The target is the bacterial growth inhibitor PemK.

Target sequence: MGRLSGTIHPTLYGGDRRLDGQLKRGSVVTVAALGDYGKLRPAVVVQSDFFREHPSITLCLITSDLRDTPRFRLTVHPSPENGLQRPSQIMVDKIMTVSRDKMRDVIGRLDDKTMVEVNRTLALWVVLVNLLLPHC

Starting binder sequence: SMQALEKEAKDLVAAGKDDEAKAVLDKILDAIGAENWQLLMDIAFDGFGITDPKHVAMKKEADDYLKNNPNDEAKLRDLYRDLLFELVKAAQ

Predicted structure:
Amino acid sequence: MGRLSGTIHPTLYGGDRRLDGQLKRGSVVTVAALGDYGKLRPAVVVQSDFFREHPSITLCLITSDLRDTPRFRLTVHPSPENGLQRPSQIMVDKIMTVSRDKMRDVIGRLDDKTMVEVNRTLALWVVLVNLLLPHC
Amino acid sequence: SMQALEKEAKDLVAAGKDDEAKAVLDKILDAIGAENWQLLMDIAFDGFGITDPKHVAMKKEADDYLKNNPNDEAKLRDLYRDLLFELVKAAQ
Repeated sequence: MGRLSGTIHPTLYGGDRRLDGQLKRGSVVTVAALGDYGKLRPAVVVQSDFFREHPSITLCLITSDLRDTPRFRLTVHPSPENGLQRPSQIMVDKIMTVSRDKMRDVIGRLDDKTMVEVNRTLALWVVLVNLLLPHC
Repeated sequence: SMQALEKEAKDLVAAGKDDEAKAVLDKILDAIGAENWQLLMDIAFDGFGITDPKHVAMKKEADDYLKNNPNDEAKLRDLYRDLLFELVKAAQ
């Protein structure tokens, strides 16, 4: 995808032709998740920026259906920078890998403080998955 | 690496080498850092739906001790390591 045919209509960063090149850890995107009735859902990119040529993207889903618990849902308040419209929670246990063609828009980016907490929670979750699930 | 320690701990639990497994779990907890041990267990209980009364009681004991003795890292490590060991053993 390196470069889109890049002038079909302008956007903030030159259009959707740069979606793959502008996806960074912490980007807030919309995805067309199967089994969710074709509904677009917000998500945050959690994969390393190290390998951008991968045909799929690892994300944590974001919801505005707020819960008091569990402890691994991270609350995020809407801001112009993150592109969210409502108070929301990052669902670290809803980590998934999707094909890049399921992504629709980049709507913003989470701040560094929030991403530190996402990274912390993910790291702890991975340790537990590795210790407590049967051999994979 | 962390993954290597995790695999080693599981293998030792499966082999019944409890003291050796606990020593590896201590290394894992040290790598995680004491400030994260309660959160680690909170995530474990919520994420895996742990309800076994023994494990619930062990978690309460560790969390209560932490509240009253936040700087006693050595005892806290023992309490959280013993709980983690029981969770790994139960998962076998």

Every structure and binding effect described here was computed, and none was measured.

## Candidate 1: G47N

G47N ranked about level with the parent sequence, which at this point was the starting binder. Glycine 47, in the binder's third helix, only grazed the target's F72 and W125, whereas asparagine packed against both aromatic rings. There was evidently room for a side chain here, but filling it brought no predicted benefit, and the mutation was not kept.

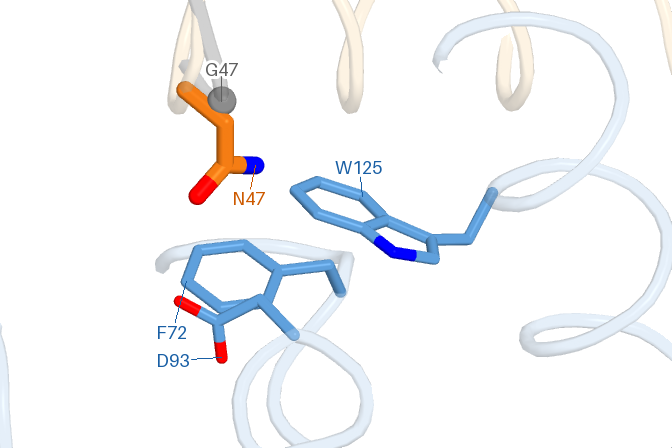
G47N near the target's F72, D93 and W125, with the old side chain in gray, the new one in orange and target residues in blue. Here and below, any dashes link polar atoms that lie close in one sampled model; the text follows the consensus of the predictions, so the two can differ.

## Candidate 2: L25E

L25E was predicted to impair binding severely. Leucine 25, in the binder's second helix, had made only glancing contact with the target's L131, yet with glutamate the binder could no longer be placed on the target with confidence. So light a contact hardly explains the loss. The leucine may support the binder's own hydrophobic core, where a charge would be costly.

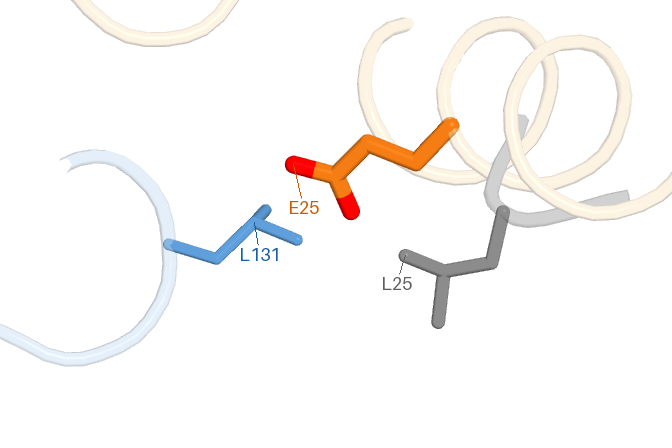
L25E beside the target's L131, with the variant overlaid on the earlier design's pose.

## Candidate 3: G47I

With G47I, predicted affinity was essentially unchanged. Like asparagine, isoleucine packed against the target's F72 and W125. Elsewhere, the binder's V88 gained contact with target L132, but its I43 and F48 lost W125 and its I32 lost L124. The new packing may simply have replaced the old, and glycine stayed.

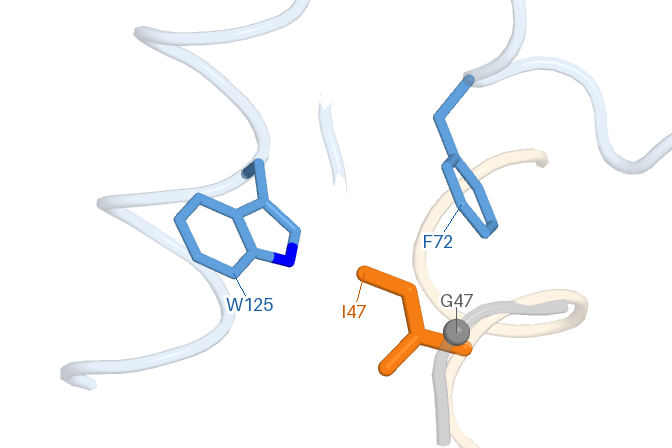
G47I with the target's F72 and W125.

## Candidate 4: L39Q

L39Q left the ranking about where it was. Leucine 39, in the third helix, had lain against the target's R120 and L124, and glutamine held on to L124 alone. The binder's N36 also lost its hydrogen bond to R120, and both N36 and I32 came away from L124. This end of the interface seemed to tolerate looser contact, perhaps because a polar group can reach water there.

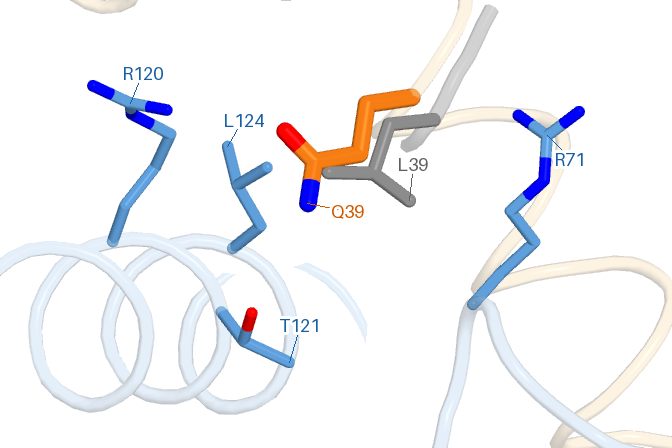
L39Q among the target's R71, R120, T121 and L124.

## Candidate 5: F48D

F48D was predicted to bind about as tightly as the parent sequence. The binder's phenylalanine had covered a broad hydrophobic patch formed by the target's W125, L128, V129, L132 and L133, while aspartate made no lasting contact with the target. The contacts do not explain why this cost so little. A residue can look central in a model without being essential to the prediction.

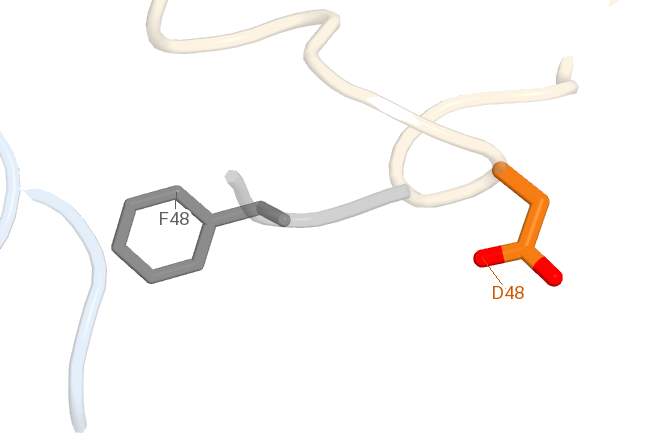
F48D, with the old binder overlaid on the new pose and no target residue close enough to draw.

## Candidate 6: L40Q

Predicted affinity decreased sharply with L40Q. Leucine 40, in the third helix, had packed against L124 and L128, which lie a turn apart on the same face of a target helix. The glutamine variant gave no reliable bound structure. A likely reason is that an amide pressed against leucines gives up water and finds no hydrogen bond partner in return. The same substitution had been tolerated just one position earlier.

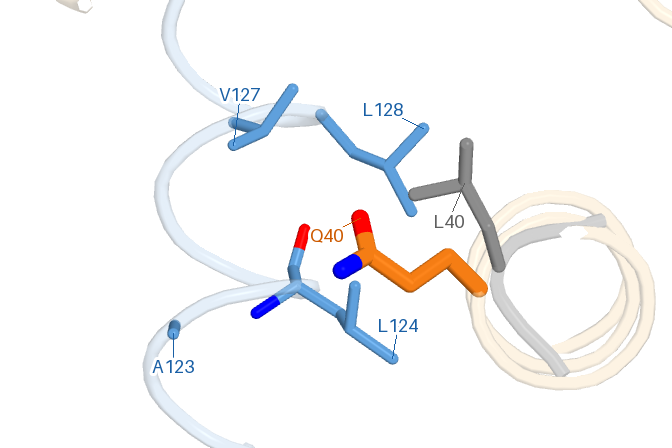
L40Q with the target's A123, L124, V127 and L128, the variant overlaid on the earlier design's pose.

## Candidate 7: K10R

K10R made no appreciable difference to predicted binding. Lysine 10, in the binder's first helix, had hydrogen bonded to the backbone of the target's N130 and L133 and packed against L131. Arginine kept the N130 bond and the L131 contact, dropped the L133 bond and reached H135. Either long, positive side chain appeared to suit the end of this target helix, where backbone carbonyls are typically free to accept hydrogen bonds.

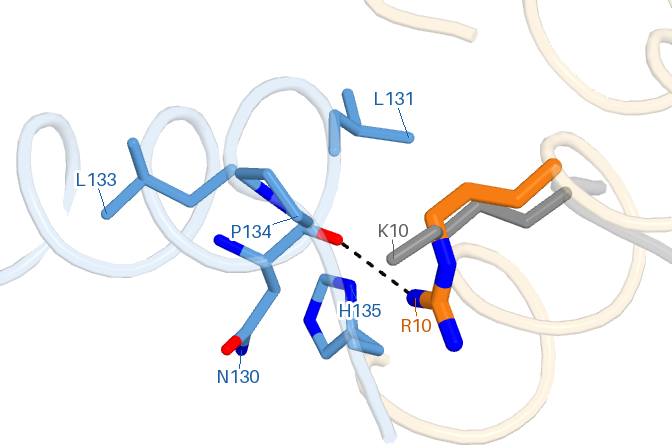
K10R near the target's N130, L131, L133, P134 and H135.

## Candidate 8: D42G

D42G ranked alongside the parent sequence. Aspartate 42, in the third helix, had packed against the target's loop residue R71 and formed a salt bridge with it, whereas glycine barely reached the arginine. Salt bridges exposed to water often contribute little, since both partners are well solvated when apart, and that may have been the case here.

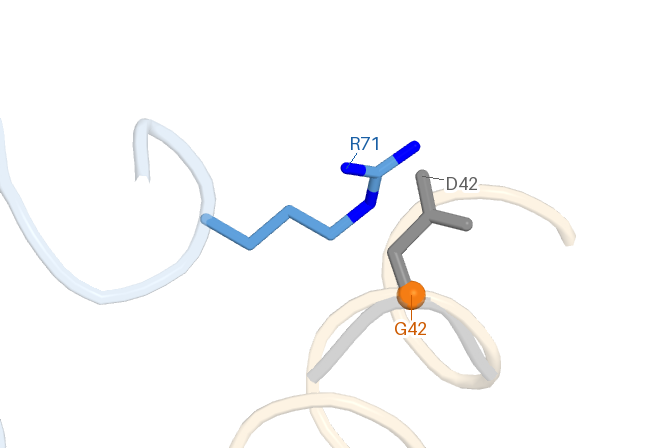
D42G opposite the target's R71.

## Candidate 9: I43T

I43T was predicted neither to improve nor to impair binding. The binder's isoleucine had nestled among the target's F72, T121, L124, W125 and L128, and the smaller threonine retained only F72 and L128. Threonine shares isoleucine's branched shape and still offers a methyl group, which may have been enough. The parent sequence was still the starting binder.

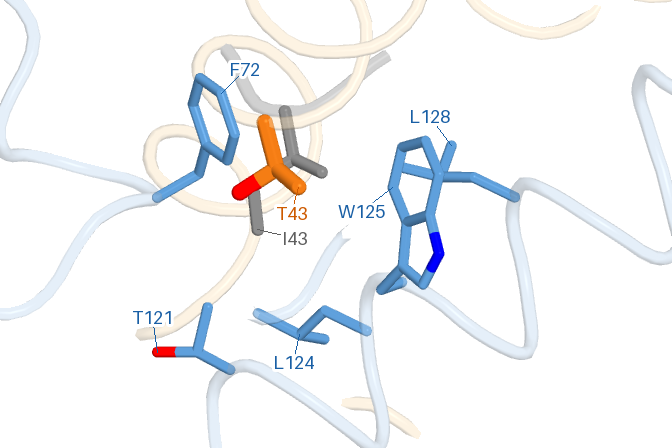
I43T surrounded by the target's F72, T121, L124, W125 and L128.

## Candidate 10: E6Q

E6Q ranked higher and became the new parent sequence. In the binder's first helix, glutamine did what glutamate had done, packing against the target's V127, N130 and L131 and hydrogen bonding to N130. Elsewhere, binder I32 lost contact with target L124, and binder I43 with target F72.

The contacts alone therefore do not account for the gain. Charge plausibly does: a neutral amide is easier to take out of water and set against valine and leucine than a carboxylate of nearly the same shape.

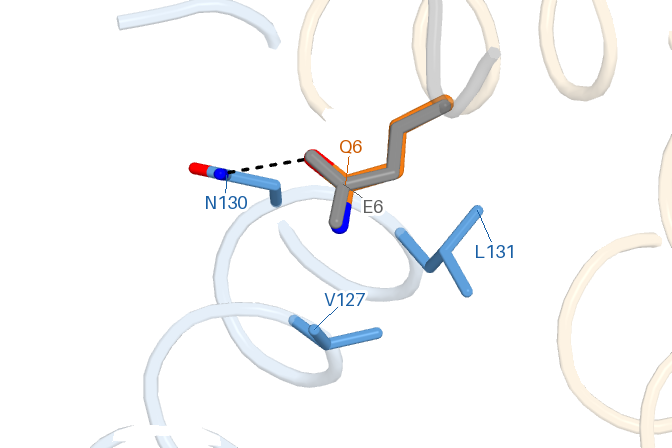
E6Q against the target's V127, N130 and L131.

## Candidate 11: L40G + I43L

The pair L40G + I43L was predicted to bind more weakly than the new parent sequence. Glycine 40 scarcely touched the target's L124 and L128, where leucine had packed. At binder position 43, leucine kept the target's R71, T121 and L124 and gained F72, but lost W125 and L128. The binder's I32 regained L124.

Both mutations thus withdrew packing from the target's L128. The earlier results at these positions make L40G the likelier cause, although neither mutation was tested alone.

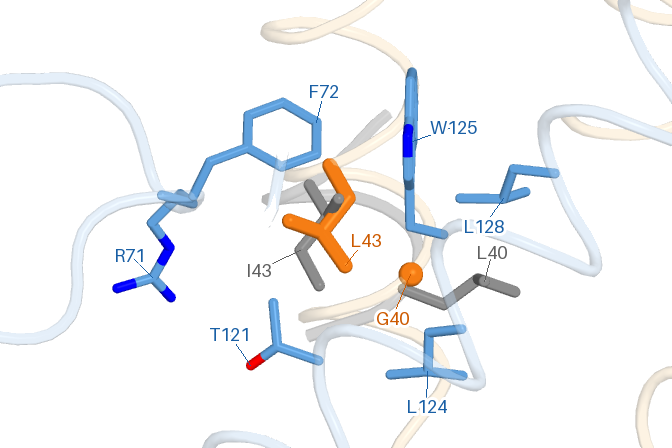
L40G + I43L with the target's R71, F72, T121, L124, W125 and L128.

## Candidate 12: L40I + V88K

L40I + V88K ranked lower. Isoleucine 40 preserved contact with the target's L124 and L128 and added V127. In the binder's fifth helix, valine 88 had packed against target L131, whereas lysine hydrogen bonded to that residue's backbone and lay against L132. The binder's L25 gained contact with L131, while its Q6 let go of N130 and L131 and bonded to the backbone of V127 instead.

A charge beside the target's leucines, or a different branching pattern at position 40, could have disturbed the fit. This candidate cannot separate the two.

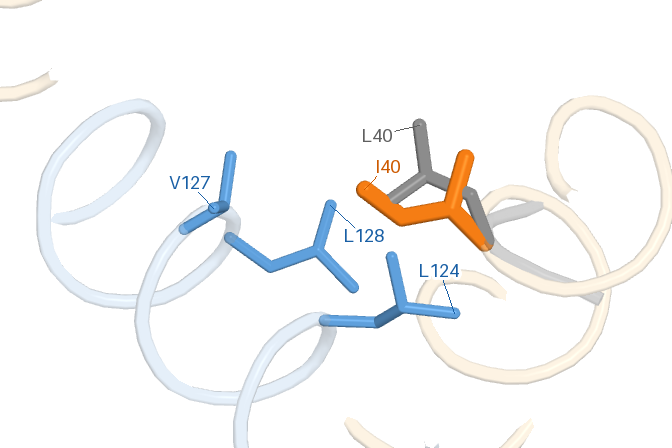
L40I, one of the two mutations, with the target's L124, V127 and L128.

## Candidate 13: Q6I + D11E

Predicted affinity held steady with Q6I + D11E. Isoleucine 6 packed against the target's V127, N130 and L131 as glutamine had, but could not make the hydrogen bond to N130. Position 11, also in the first helix, had no stable target contact as either aspartate or glutamate. The result fit the idea that an uncharged side chain at position 6 mattered more than the hydrogen bond. Neither mutation was carried forward from this candidate.

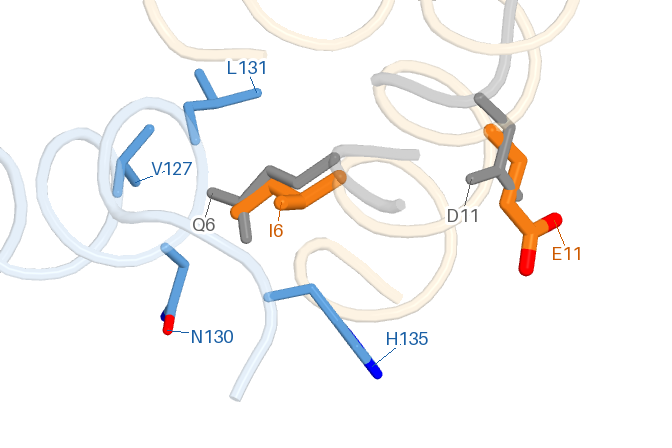
Q6I + D11E with the target's V127, N130, L131 and H135.

## Candidate 14: A4D

A4D had no clear effect on the ranking. Neither alanine nor aspartate at this position, near the start of the binder's first helix, made sustained contact with the target. A negative charge away from the interface was apparently easy to accommodate, but gave no reason to replace the alanine.

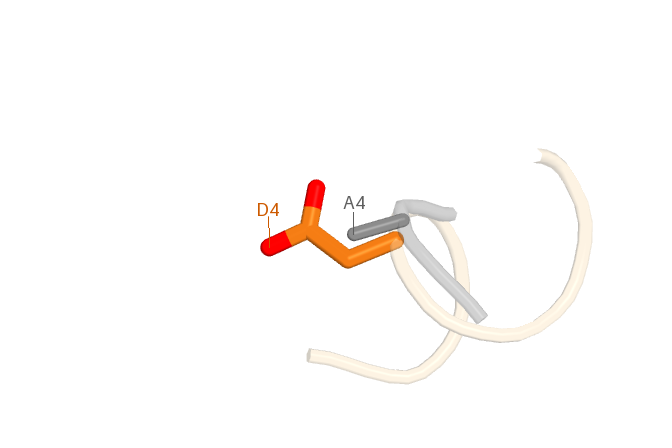
A4D, with no target residue near enough to be shown.

## Candidate 15: D11E

On its own, D11E was predicted to leave binding much as it was. The mutation kept the negative charge and lengthened the side chain by a methylene group, which was not enough to establish contact with the target. The parent sequence continued to carry only E6Q.

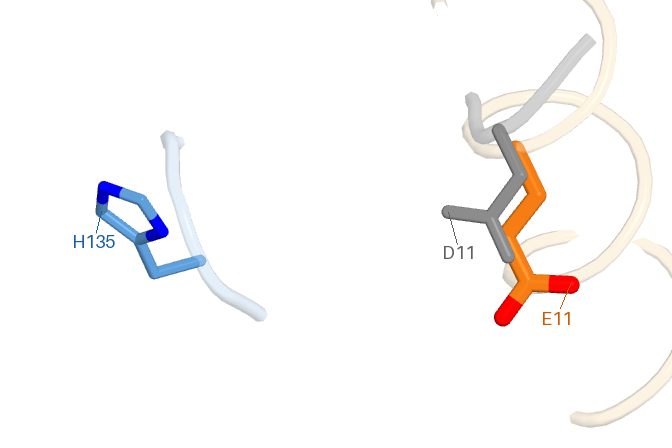
D11E with the target's H135.

## Candidate 16: Q6I + E35S

Q6I + E35S ranked about the same as the parent sequence. Isoleucine 6 again packed against the target's V127, N130 and L131 without the hydrogen bond. Glutamate 35, in the binder's third helix, had made a backbone hydrogen bond to the target's R120, while serine only brushed that residue. Unless the two mutations offset each other, neither hydrogen bond was important to the prediction.

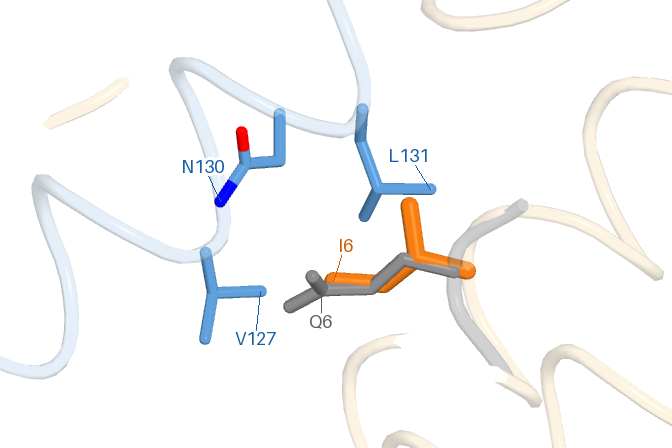
Q6I, one of the two mutations, against the target's V127, N130 and L131.

## Candidate 17: D11E + L87I

D11E + L87I was predicted to improve binding, and both mutations joined E6Q in the parent sequence. Position 11 still made no steady contact. In the binder's fifth helix, however, leucine 87 had barely met the target's L132, and isoleucine packed against it.

Since D11E alone had made no difference, the gain probably came from L87I, though a joint effect cannot be excluded. Isoleucine branches closer to the backbone than leucine, which may have placed its hydrophobic bulk where L132 could use it.

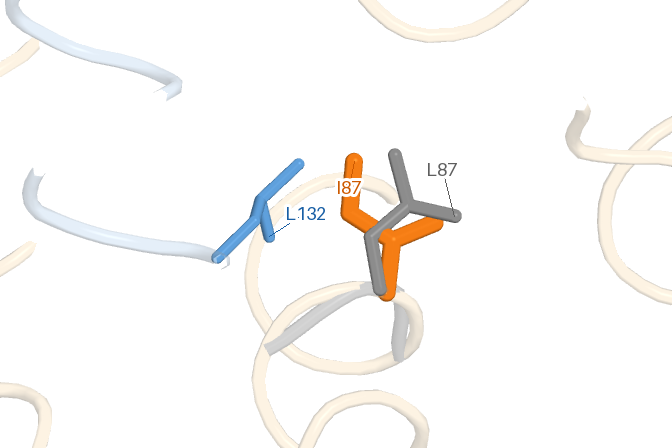
L87I, one of the two mutations, next to the target's L132.

## Candidate 18: E35V

With E35V, predicted affinity decreased, and the mutation was dropped. In this parent sequence, the binder's glutamate 35 only skimmed the target's R120, as did valine, so the contacts offer no explanation. Losing the charge seems an insufficient reason, since serine had been tolerated here alongside Q6I. Valine's branched, hydrophobic side chain may have been a poor match for this spot in the helix.

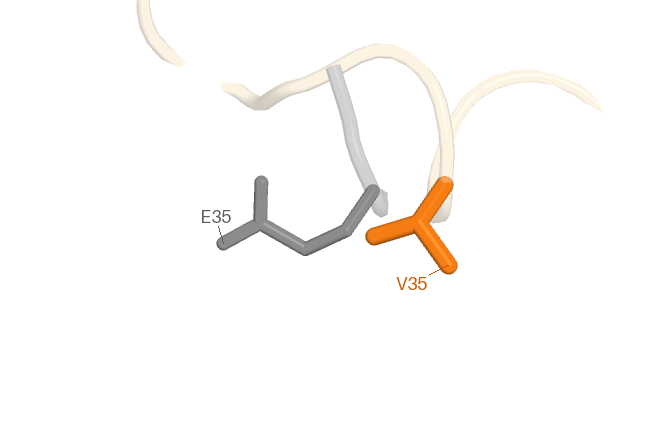
E35V, with no target residue within drawing distance.

## The best design

The best design was candidate 17, carrying E6Q + D11E + L87I. It ranked higher than the starting binder, and its interface was modelled with confidence.

Final binder sequence: SMQALQKEAKELVAAGKDDEAKAVLDKILDAIGAENWQLLMDIAFDGFGITDPKHVAMKKEADDYLKNNPNDEAKLRDLYRDLLFEIVKAAQ

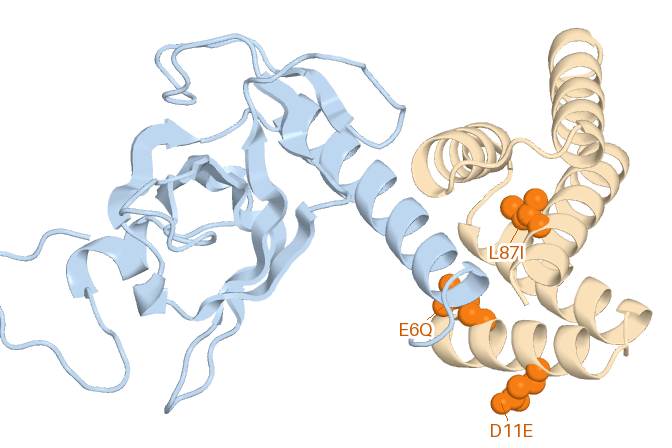
The whole final complex, with the target in pale blue, the binder in pale orange and side chains that differ from the start as orange spheres.

## What PemK wants from a binder

The predictions favor hydrophobic cover for the target helix bearing L124, V127, L128, L131 and L132. Binder position 40, against L124 and L128, is best left as leucine, since every candidate that replaced it ranked lower. The binder's L84, I87, V88 and A91 cover L131 and L132, with isoleucine apparently preferred to leucine at 87. Position 6 favors an uncharged residue, glutamine or isoleucine, against the target's V127, N130 and L131. At position 10, lysine or arginine can hydrogen bond to the backbone at the end of that helix.

The binder's L39, D42, I43 and F48 also line the interface, but each tolerated a substitution that removed contacts, and adding a side chain at 47 brought no predicted gain. The predictions argue most strongly against glutamate at binder position 25 and glutamine at 40. They also disfavor glutamate at 6 and valine at 35, and suggest caution with lysine at 88, which was tested only as part of a pair.